Designing a minibinder against a DUF302 domain-containing protein

The binder covers a largely nonpolar surface of its target, a DUF302 domain-containing protein from Pseudomonadota. Part of that surface is a set of strands bearing leucine, valine and aromatic side chains. Beside them lie helical segments rich in phenylalanine and proline, with acidic residues at the edges. The structures and binding effects described here all come from computation, and none has been measured.

Target sequence: MKTSLSWLGAACLSVLLSAPAAAADLMMTRVDTQFPEAMTLLQSAISSRGYAVTRLQQVNENLERRAYKSDMYRVVYFGKHDEVRRATAKEPGLIPFLPLNITIFAEGDQAILVTGHPKMLREFFPDPELRPLFERWEKDVVEIMDEVREAH

Starting binder, 78 residues: MSDAFDMDAVIDEFEARFDALDGEPSWRIVALIPELQVAVAANAGSISPETRRRLRRFHRRMHRELLRRIRRNQEEQQ

Modelled complex:
């Protein structure tokens, strides 16, 4: 097995990135399709789990040039309205952390998805009444990311 | 001379941008977070373990500041 060469550019890096990122504060994956199709797949995976996409945010191009050089970049915000309302009513500190979001951007003929790992919500807000909701959101985000990665 | 990505220099720049947000509205911190995430994701294969730990600490630091601000505002309204 070519362990050092697998770091340098195999098209299968998405599998390796998924495993390390699942243990970290970020979840990221590479999608082996072009941005417009990857965007459709992402929105479908979100919607099929009962979430509404509430906003697609394009970030100001000038602010991003220093750190990243793609003009195809979207932050996809999504949630279940009643769940977001219940959570923020119980814990107003959640307001700037919600709704859930995944960022998608083009890289050549592929797309990359990245999000903050939703386990951070459980860690920052340890309220036992909210824990089942956060665990379900975490499960759903993992499944959304995996579905888009696996769809091609 | 290479324009090769230097993640430690990028972290320095994001830290400076974050530090400049002292006294600024929290939505500016919220906006900075996905920019860092994109920078990390675009270059994940070239980031050393030490730099990845630095990124994780900084990423969490931004979230802790948002939480600190919200809790302070709640205390001031009691």
């Amino acid at each position: 097995m070519k362990t050092s060469l697998s770091w340098l550019g195999a098209a299968c890096l998405s599998v390796l990135l998924s495993a390390p990122a699942a243990a970290a504060d970020l979840m990221m994956t590479r999608v082996d399709t072009q941005f417009p199709e990857a965007m459709t797949l992402l929105q479908s995976a979100i919607s099929s789990r009962g979430y509404a996409v509430t906003r697609l945010q394009q970030v100001n191009e000038n602010l991003e040039r220093r750190a990243y050089k793609s003009d195809m970049y979207r932050v996809v915000y999504f949630g279940k309205h009643d769940e977001v309302r219940r959570a923020t009513a119980k814990e107003p500190g959640l307001i700037p952390f919600l709704p859930l979001n995944i960022t998608i951007f083009a890289e050549g003929d592929q797309a990359i998805l990245v999000t903050g790992h939703p386990k951070m919500l459980r860690e920052f807000f340890p309220d036992p009444e909210l824990r089942p909701l956060f665990e379900r959101w975490e499960k759903d985000v993992v499944e959304i990311m995996d579905e888009v990665r696996e769809a091609h | 001379m290479s324009d090769a990505f230097d993640m430690d220099a990028v972290i320095d720049e994001f830290e400076a941008r974050f530090d400049a947000l002292d006294g600024e509205p929290s939505w500016r911190i919220v906006a900075l977070i996905p920019e860092l995430q994109v920078a990390v994701a675009a270059n994940a294969g070239s980031i050393s373990p030490e730099t990845r730990r630095r990124l994780r600490r900084f990423h969490r630091r931004m979230h802790r500041e948002l939480l600190r601000r919200i809790r302070r505002n709640q205390e001031e309204q009691q």

At the start, binder helix 2 lies across the strands, meeting target L26, Y73, V75, F105 and V114. Helix 3 covers target P96, F97, M120 and F124 and forms salt bridges with target D25 and E123. Every change is made to the binder, and each trial is compared with the working design, the best one so far.

1. E13A removes a helix 1 glutamate that only grazes target R66. The binder bearing it is predicted to underperform the working design. Alanine makes no lasting contact. A weak attraction between opposite charges may have been lost, though so marginal a contact explains little.

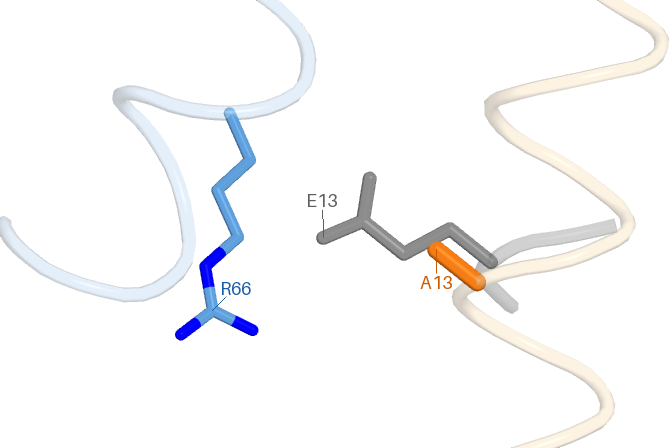
E13A near target R66, with the old side chain gray, the new one orange and target residues blue. Throughout, dashed lines are the polar contacts of just the one model drawn; the description keeps to bonds found in a majority of the models.

2. V38I+H59M+I70L alters both contact helices. V38 rests on target Y68, Y73, T103 and F105, H59 on target L26 and M120, and I70 on target G93 and P96. With these changes, predicted binding weakens sharply. The binder can no longer be placed reliably. All three new side chains are nonpolar, so shape may matter here, but the responsible change is unknown.

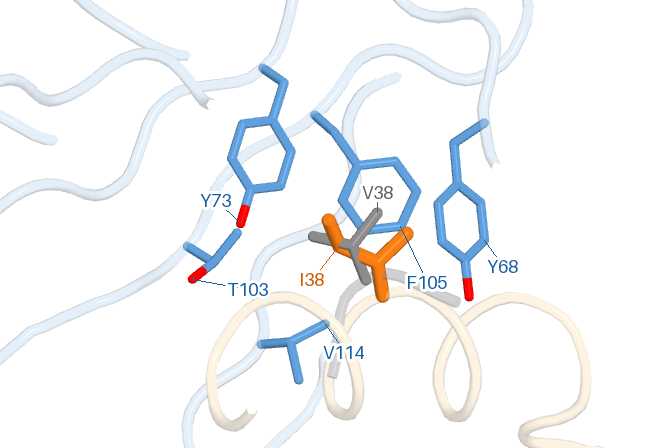
V38I among target Y68, Y73, T103 and F105.

3. V38Q+L67Q puts amides in place of V38, in its aromatic surroundings, and L67, which lies against target F124 and F125. The variant shows much poorer modelled binding. No dependable pose emerges. Burying an amide without hydrogen-bond partners is costly, which could apply at either site.

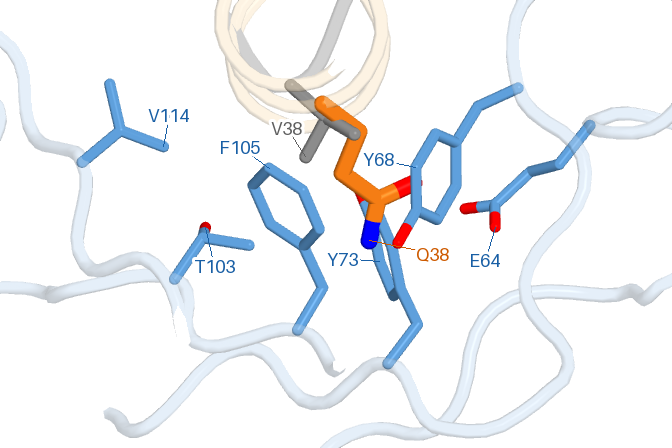
V38Q near target Y68, Y73 and F105, with the variant laid onto the earlier pose.

4. H63F replaces a helix 3 histidine nestled among target F97, M120 and F124. The variant's predicted affinity increases, and it becomes the working design. Phenylalanine keeps the same neighbours, although binder H59 loses contact with target L26. A fully nonpolar ring probably suits this hydrophobic cluster better than histidine, whose nitrogens must give up water on burial.

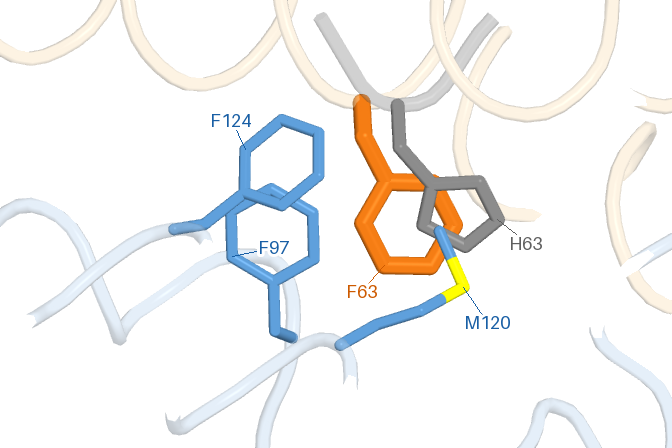
H63F with target F97, M120 and F124.

5. A9F+V40R+Q74N changes A9, which has no regular target contact, V40, which touches target L26, and Q74, which touches target P92. This binder is predicted to fall far short of the working design. F9 makes no contact, R40 still meets L26, and N74 hardly reaches P92. Binder R60 also loses its salt bridge to target D25. A charge beside leucine is a plausible cost, but it is not tested alone.

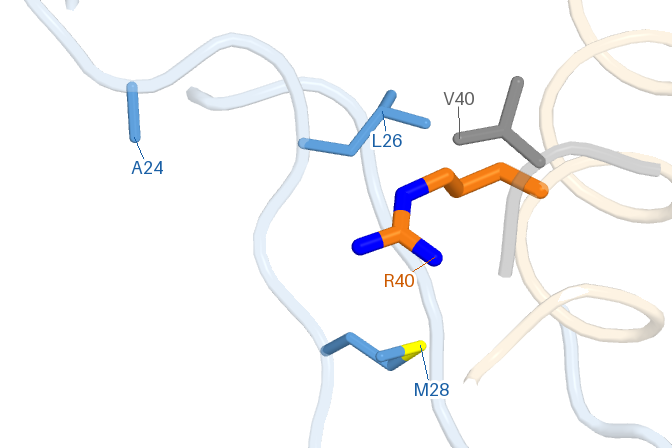
V40R near target A24, L26 and M28.

6. V30A+L66N shrinks V30, which lies on target P96, and makes L66, on target P96 and F97, polar. With this pair, computed binding drops steeply. A30 only brushes P96, and N66 retains just F97. Contacts from binder Q37 to target V114 and binder R56 to target D25 also loosen. Uncovering the proline's nonpolar ring may be a cost the two changes share.

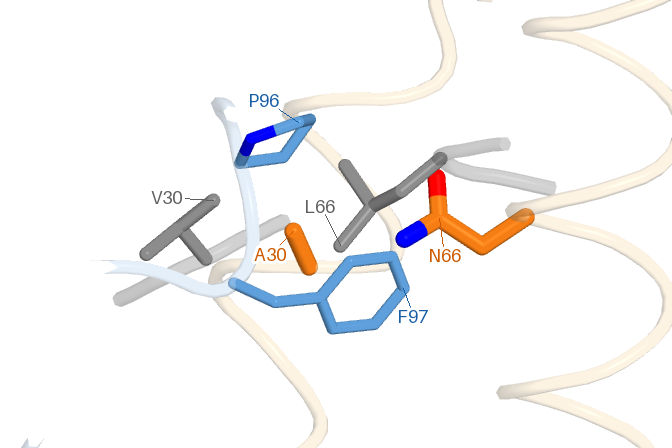
L66N and V30A beside target P96 and F97.

7. L55M exchanges a helix 3 leucine that scarcely touches target A24. The variant shows essentially unchanged predicted binding and is not kept. Methionine makes no steady contact, suggesting that this position contributes little to the interface.

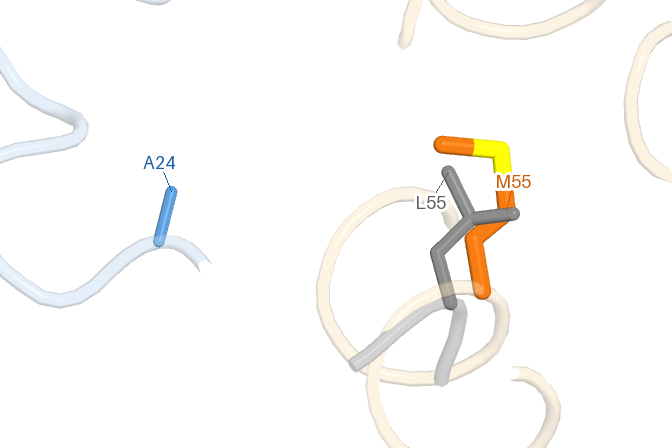
L55M near target A24.

8. Q37E gives a negative charge to a helix 2 side chain lying on target L26 and V114. The variant's predicted affinity decreases. Glutamate keeps both contacts and is nearly the same shape as glutamine, so the likely penalty is stripping water from a carboxylate against nonpolar neighbours.

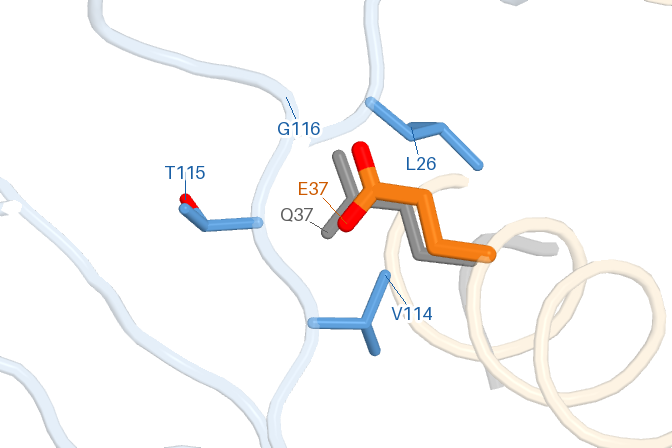
Q37E with target L26 and V114.

9. R64T shortens a helix 3 residue that leans on target F124. This binder is predicted to perform like the working design, which stays as it is. Threonine barely reaches F124, and binder Q37 leaves target L26. Meanwhile binder E35 and Q37 gain hydrogen bonds to target N60 and N101, respectively, and binder V40 meets target V114. Gains and losses may roughly cancel.

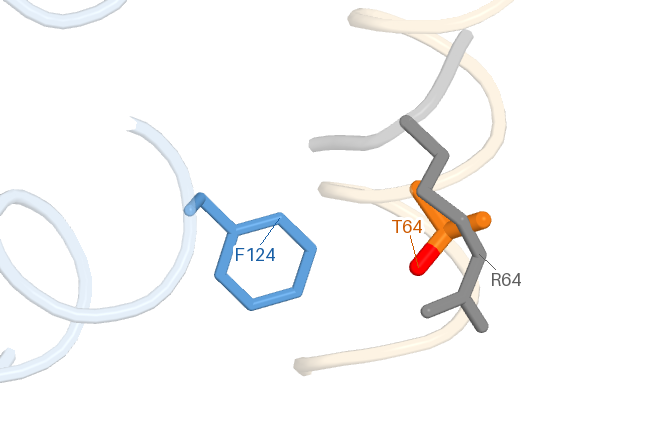
R64T beside target F124.

10. V30E+A41I+R56M changes three contact residues. V30 touches target P96, A41 sits against target M28, F105 and V114, and R56 forms a salt bridge with target D25. With these changes, predicted binding weakens greatly. The complex has no trustworthy pose. A charge beside proline, crowding at the alanine site and loss of the salt bridge are all possible causes.

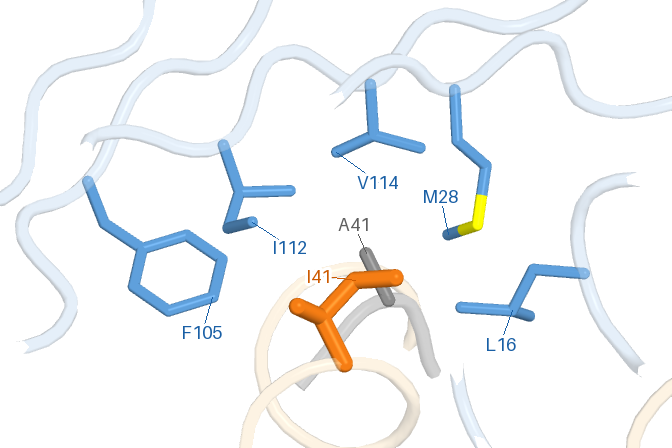
A41I among target M28, F105, I112 and V114.

11. Q37N+R71I shortens Q37, on target L26 and V114, and replaces R71, which skims target E91. The variant shows far poorer computed binding. N37 keeps only V114, and I71 has no steady partner. The binder shifts, bringing its E35 to target N60, A44 to target I112 and H59 to target L26. Asparagine may be too short for the site, though its effect cannot be separated from that of R71I.

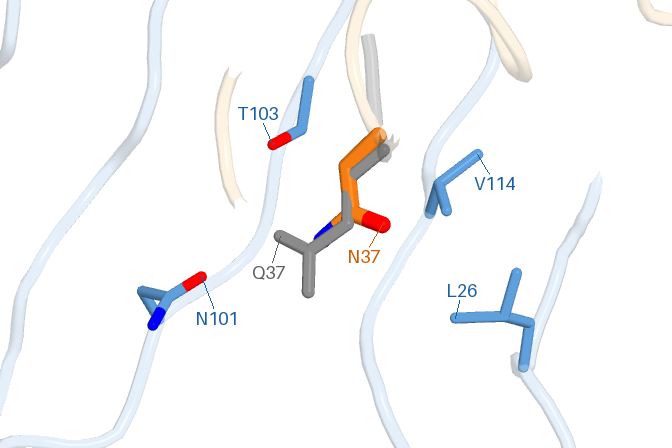
Q37N near target L26 and V114, with the old binder laid onto the new pose.

12. F14H+R56Q+F63H changes F14, which grazes target L63, R56, which pairs with target D25, and F63, which lies among target F97, M120 and F124. The variant's predicted affinity falls sharply. Its placement becomes uncertain. Restoring histidine undoes the gain of trial 4, and the other two changes may add to the loss.

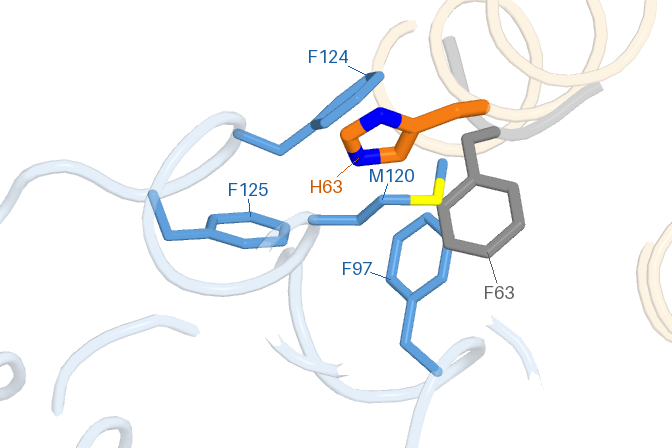
F63H near target F97, M120 and F124, with the variant laid onto the earlier pose.

13. A42I+L55I introduces isoleucines for A42, on target F105, and L55, barely in reach of target A24. This binder is predicted to match the working design and is not adopted. I42 touches target Y68 as well as F105, while I55 has no regular partner. Binder F5 gains target A67, but binder I70 loses target P96. Position 42 apparently has room for a larger side chain.

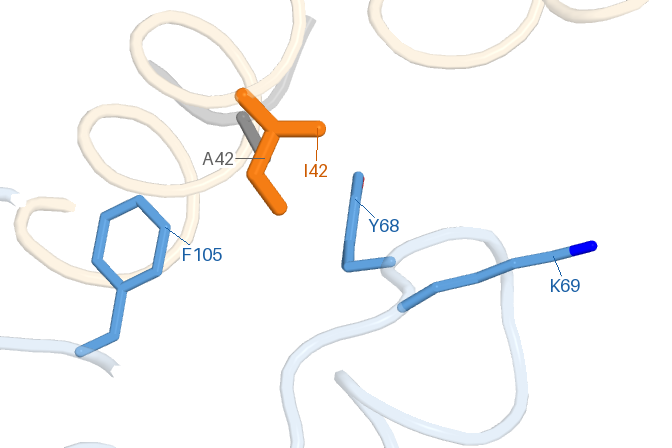
A42I with target Y68, K69 and F105.

14. Q37L+L66K+R71I replaces Q37, on target L26 and V114, L66, on target P96 and F97, and R71, loosely beside target E91. With this set, modelled binding weakens severely. No pose can be assigned with confidence. Lysine on a nonpolar patch is a likely liability, so the trial says little about leucine at 37 by itself.

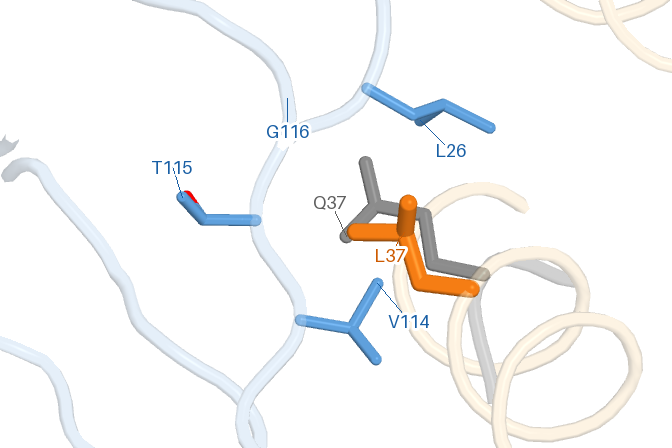
Q37L near target L26 and V114.

15. A42R+I70F enlarges A42, on target F105, and I70, on target G93 and P96. The variant shows better predicted binding, and both changes enter the working design. R42 stays on F105, while F70 spreads across target P92, G93, I95 and P96. Binder A44 also gains target M28, and binder L67 gains target F97. A broad ring plausibly suits this glycine and proline surface, but the credit belongs to the pair.

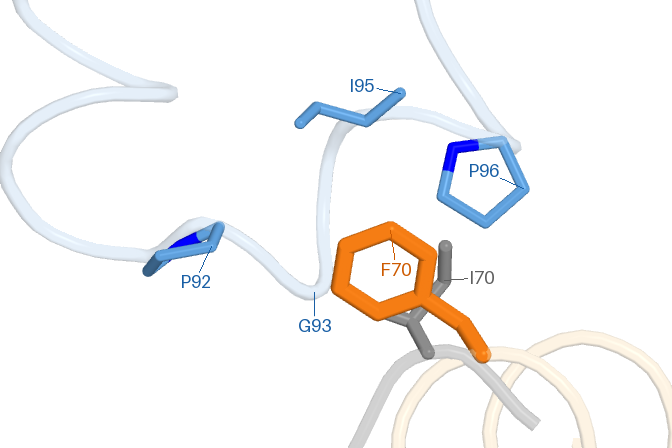
I70F with target P92, G93, I95 and P96.

16. R60K+F70Y makes two conservative substitutions. R60 bridges target D25 and E123 and touches target F124, while F70 covers target P92, G93, I95 and P96. The variant's computed affinity decreases greatly. K60 keeps E123 and F124 but loses D25, and binder R56 loses its bridge to D25 too. Y70 retains only I95 and P96. Lysine may be unable to span both acids, and tyrosine's hydroxyl may fit poorly.

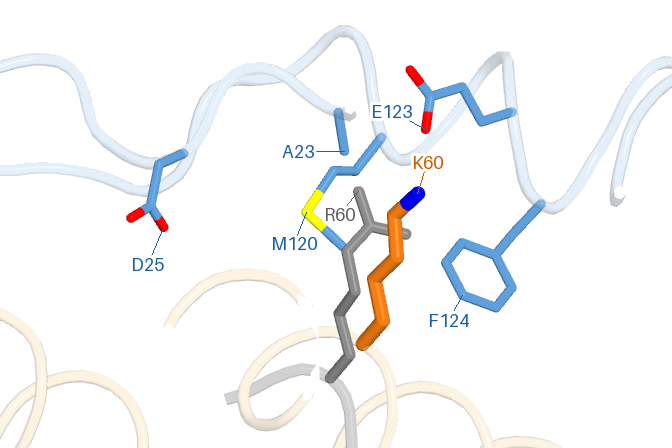
R60K near target D25, E123 and F124.

17. E13D+V38A+R52M changes E13, which grazes target R66, V38, which rests on target Y73 and F105, and R52, which grazes target A22 and A24. This binder is predicted to do far worse than the working design. It adopts a different pose, with D13 and A38 out of steady contact and M52 on target Y68. Losing valine's packing may help unseat helix 2. Every trial altering V38 has fared badly, though always with other changes present.

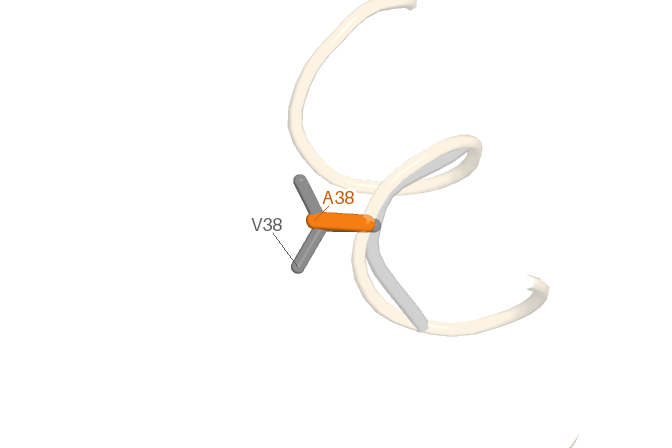
V38A, with the old binder laid onto the new pose and no target residue close enough to draw.

18. H59L+R71K replaces H59, which hydrogen-bonds to the backbone of target A24 and touches target M120, and R71, which brushes target E91 and F125. With this pair, predicted binding weakens. L59 lies on target L26 instead, and K71 has no steady contact. Leucine cannot supply the hydrogen bond, which may explain part of the loss.

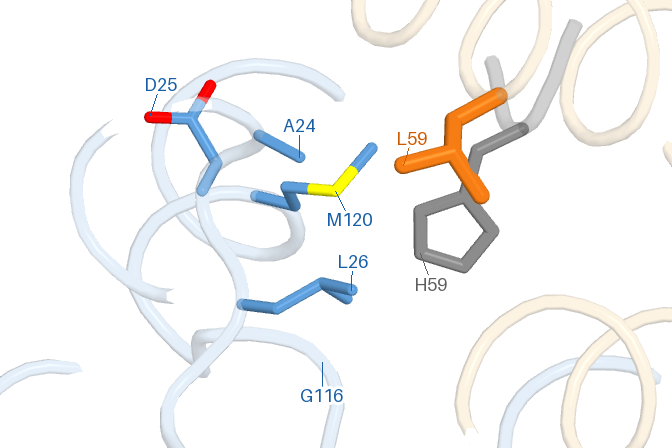
H59L near target A24, L26 and M120.

19. A4G+R52G+L66V trims three side chains. A4 is in a loop without steady target contact, R52 grazes target A22 and A24, and L66 touches target F97. The variant shows better predicted binding and becomes the working design. Neither glycine holds a contact, while V66 meets both target P96 and F97. Binder R71 gains a salt bridge with target E91, although binder R60 approaches the like charge of target K119 and binder A44 leaves target M28. Valine may fit more snugly, but no change is isolated.

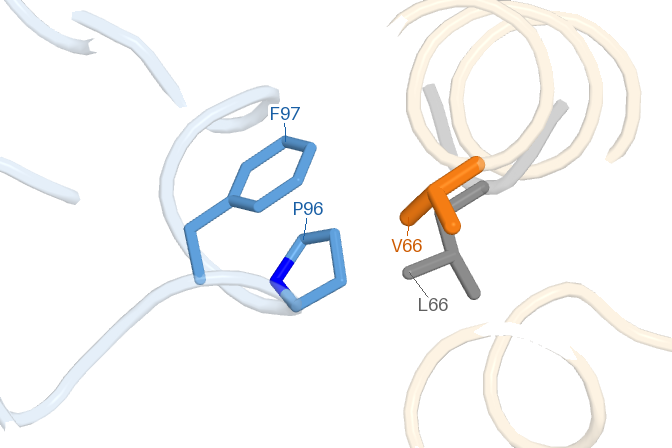
L66V with target P96 and F97.

The best design overall carries A4G+A42R+R52G+H63F+L66V+I70F. It is predicted to bind far better than the start, with a confidently modelled interface in which R42 also forms a salt bridge with target D71.

Final sequence: MSDGFDMDAVIDEFEARFDALDGEPSWRIVALIPELQVAVARNAGSISPETGRRLRRFHRRMFREVLRRFRRNQEEQQ

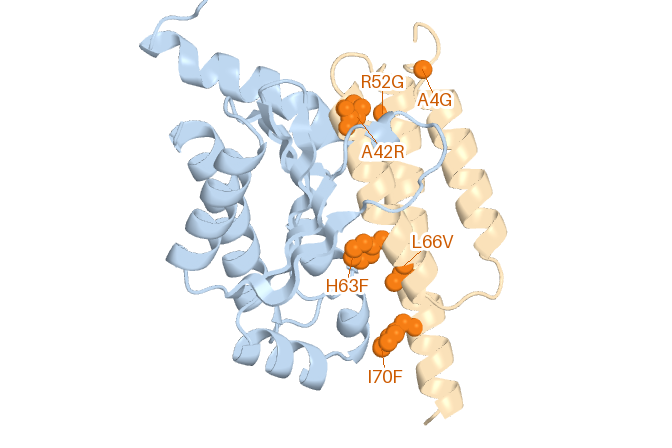
The final complex, with the target pale blue, the binder pale orange and the side chains that differ from the start as orange spheres.

For this target, the predictions favor a nonpolar core bordered by salt bridges. On binder helix 2, they favor neutral glutamine at 37 and compact nonpolar side chains at 34, 38, 40 and 41, against the target's strands. On helix 3, they favor phenylalanine at 63, among target F97, M120 and F124, with nonpolar V66, L67 and F70 covering the patch around target P96. Histidine is retained at 59. Around the rim, binder arginines pair with target acids: R42 with D71, R56 with D25, R60 with D25 and E123, and R71 with E91.

The predictions argue against a negative charge at binder position 37, removing the glutamate at 13, polar side chains at 38, 66 or 67, and disturbing the bridges to target D25. Positions 55 and 64 appear more tolerant. Among the gains and losses, only those for H63F, Q37E and E13A come from single changes, so the other preferences are more tentative.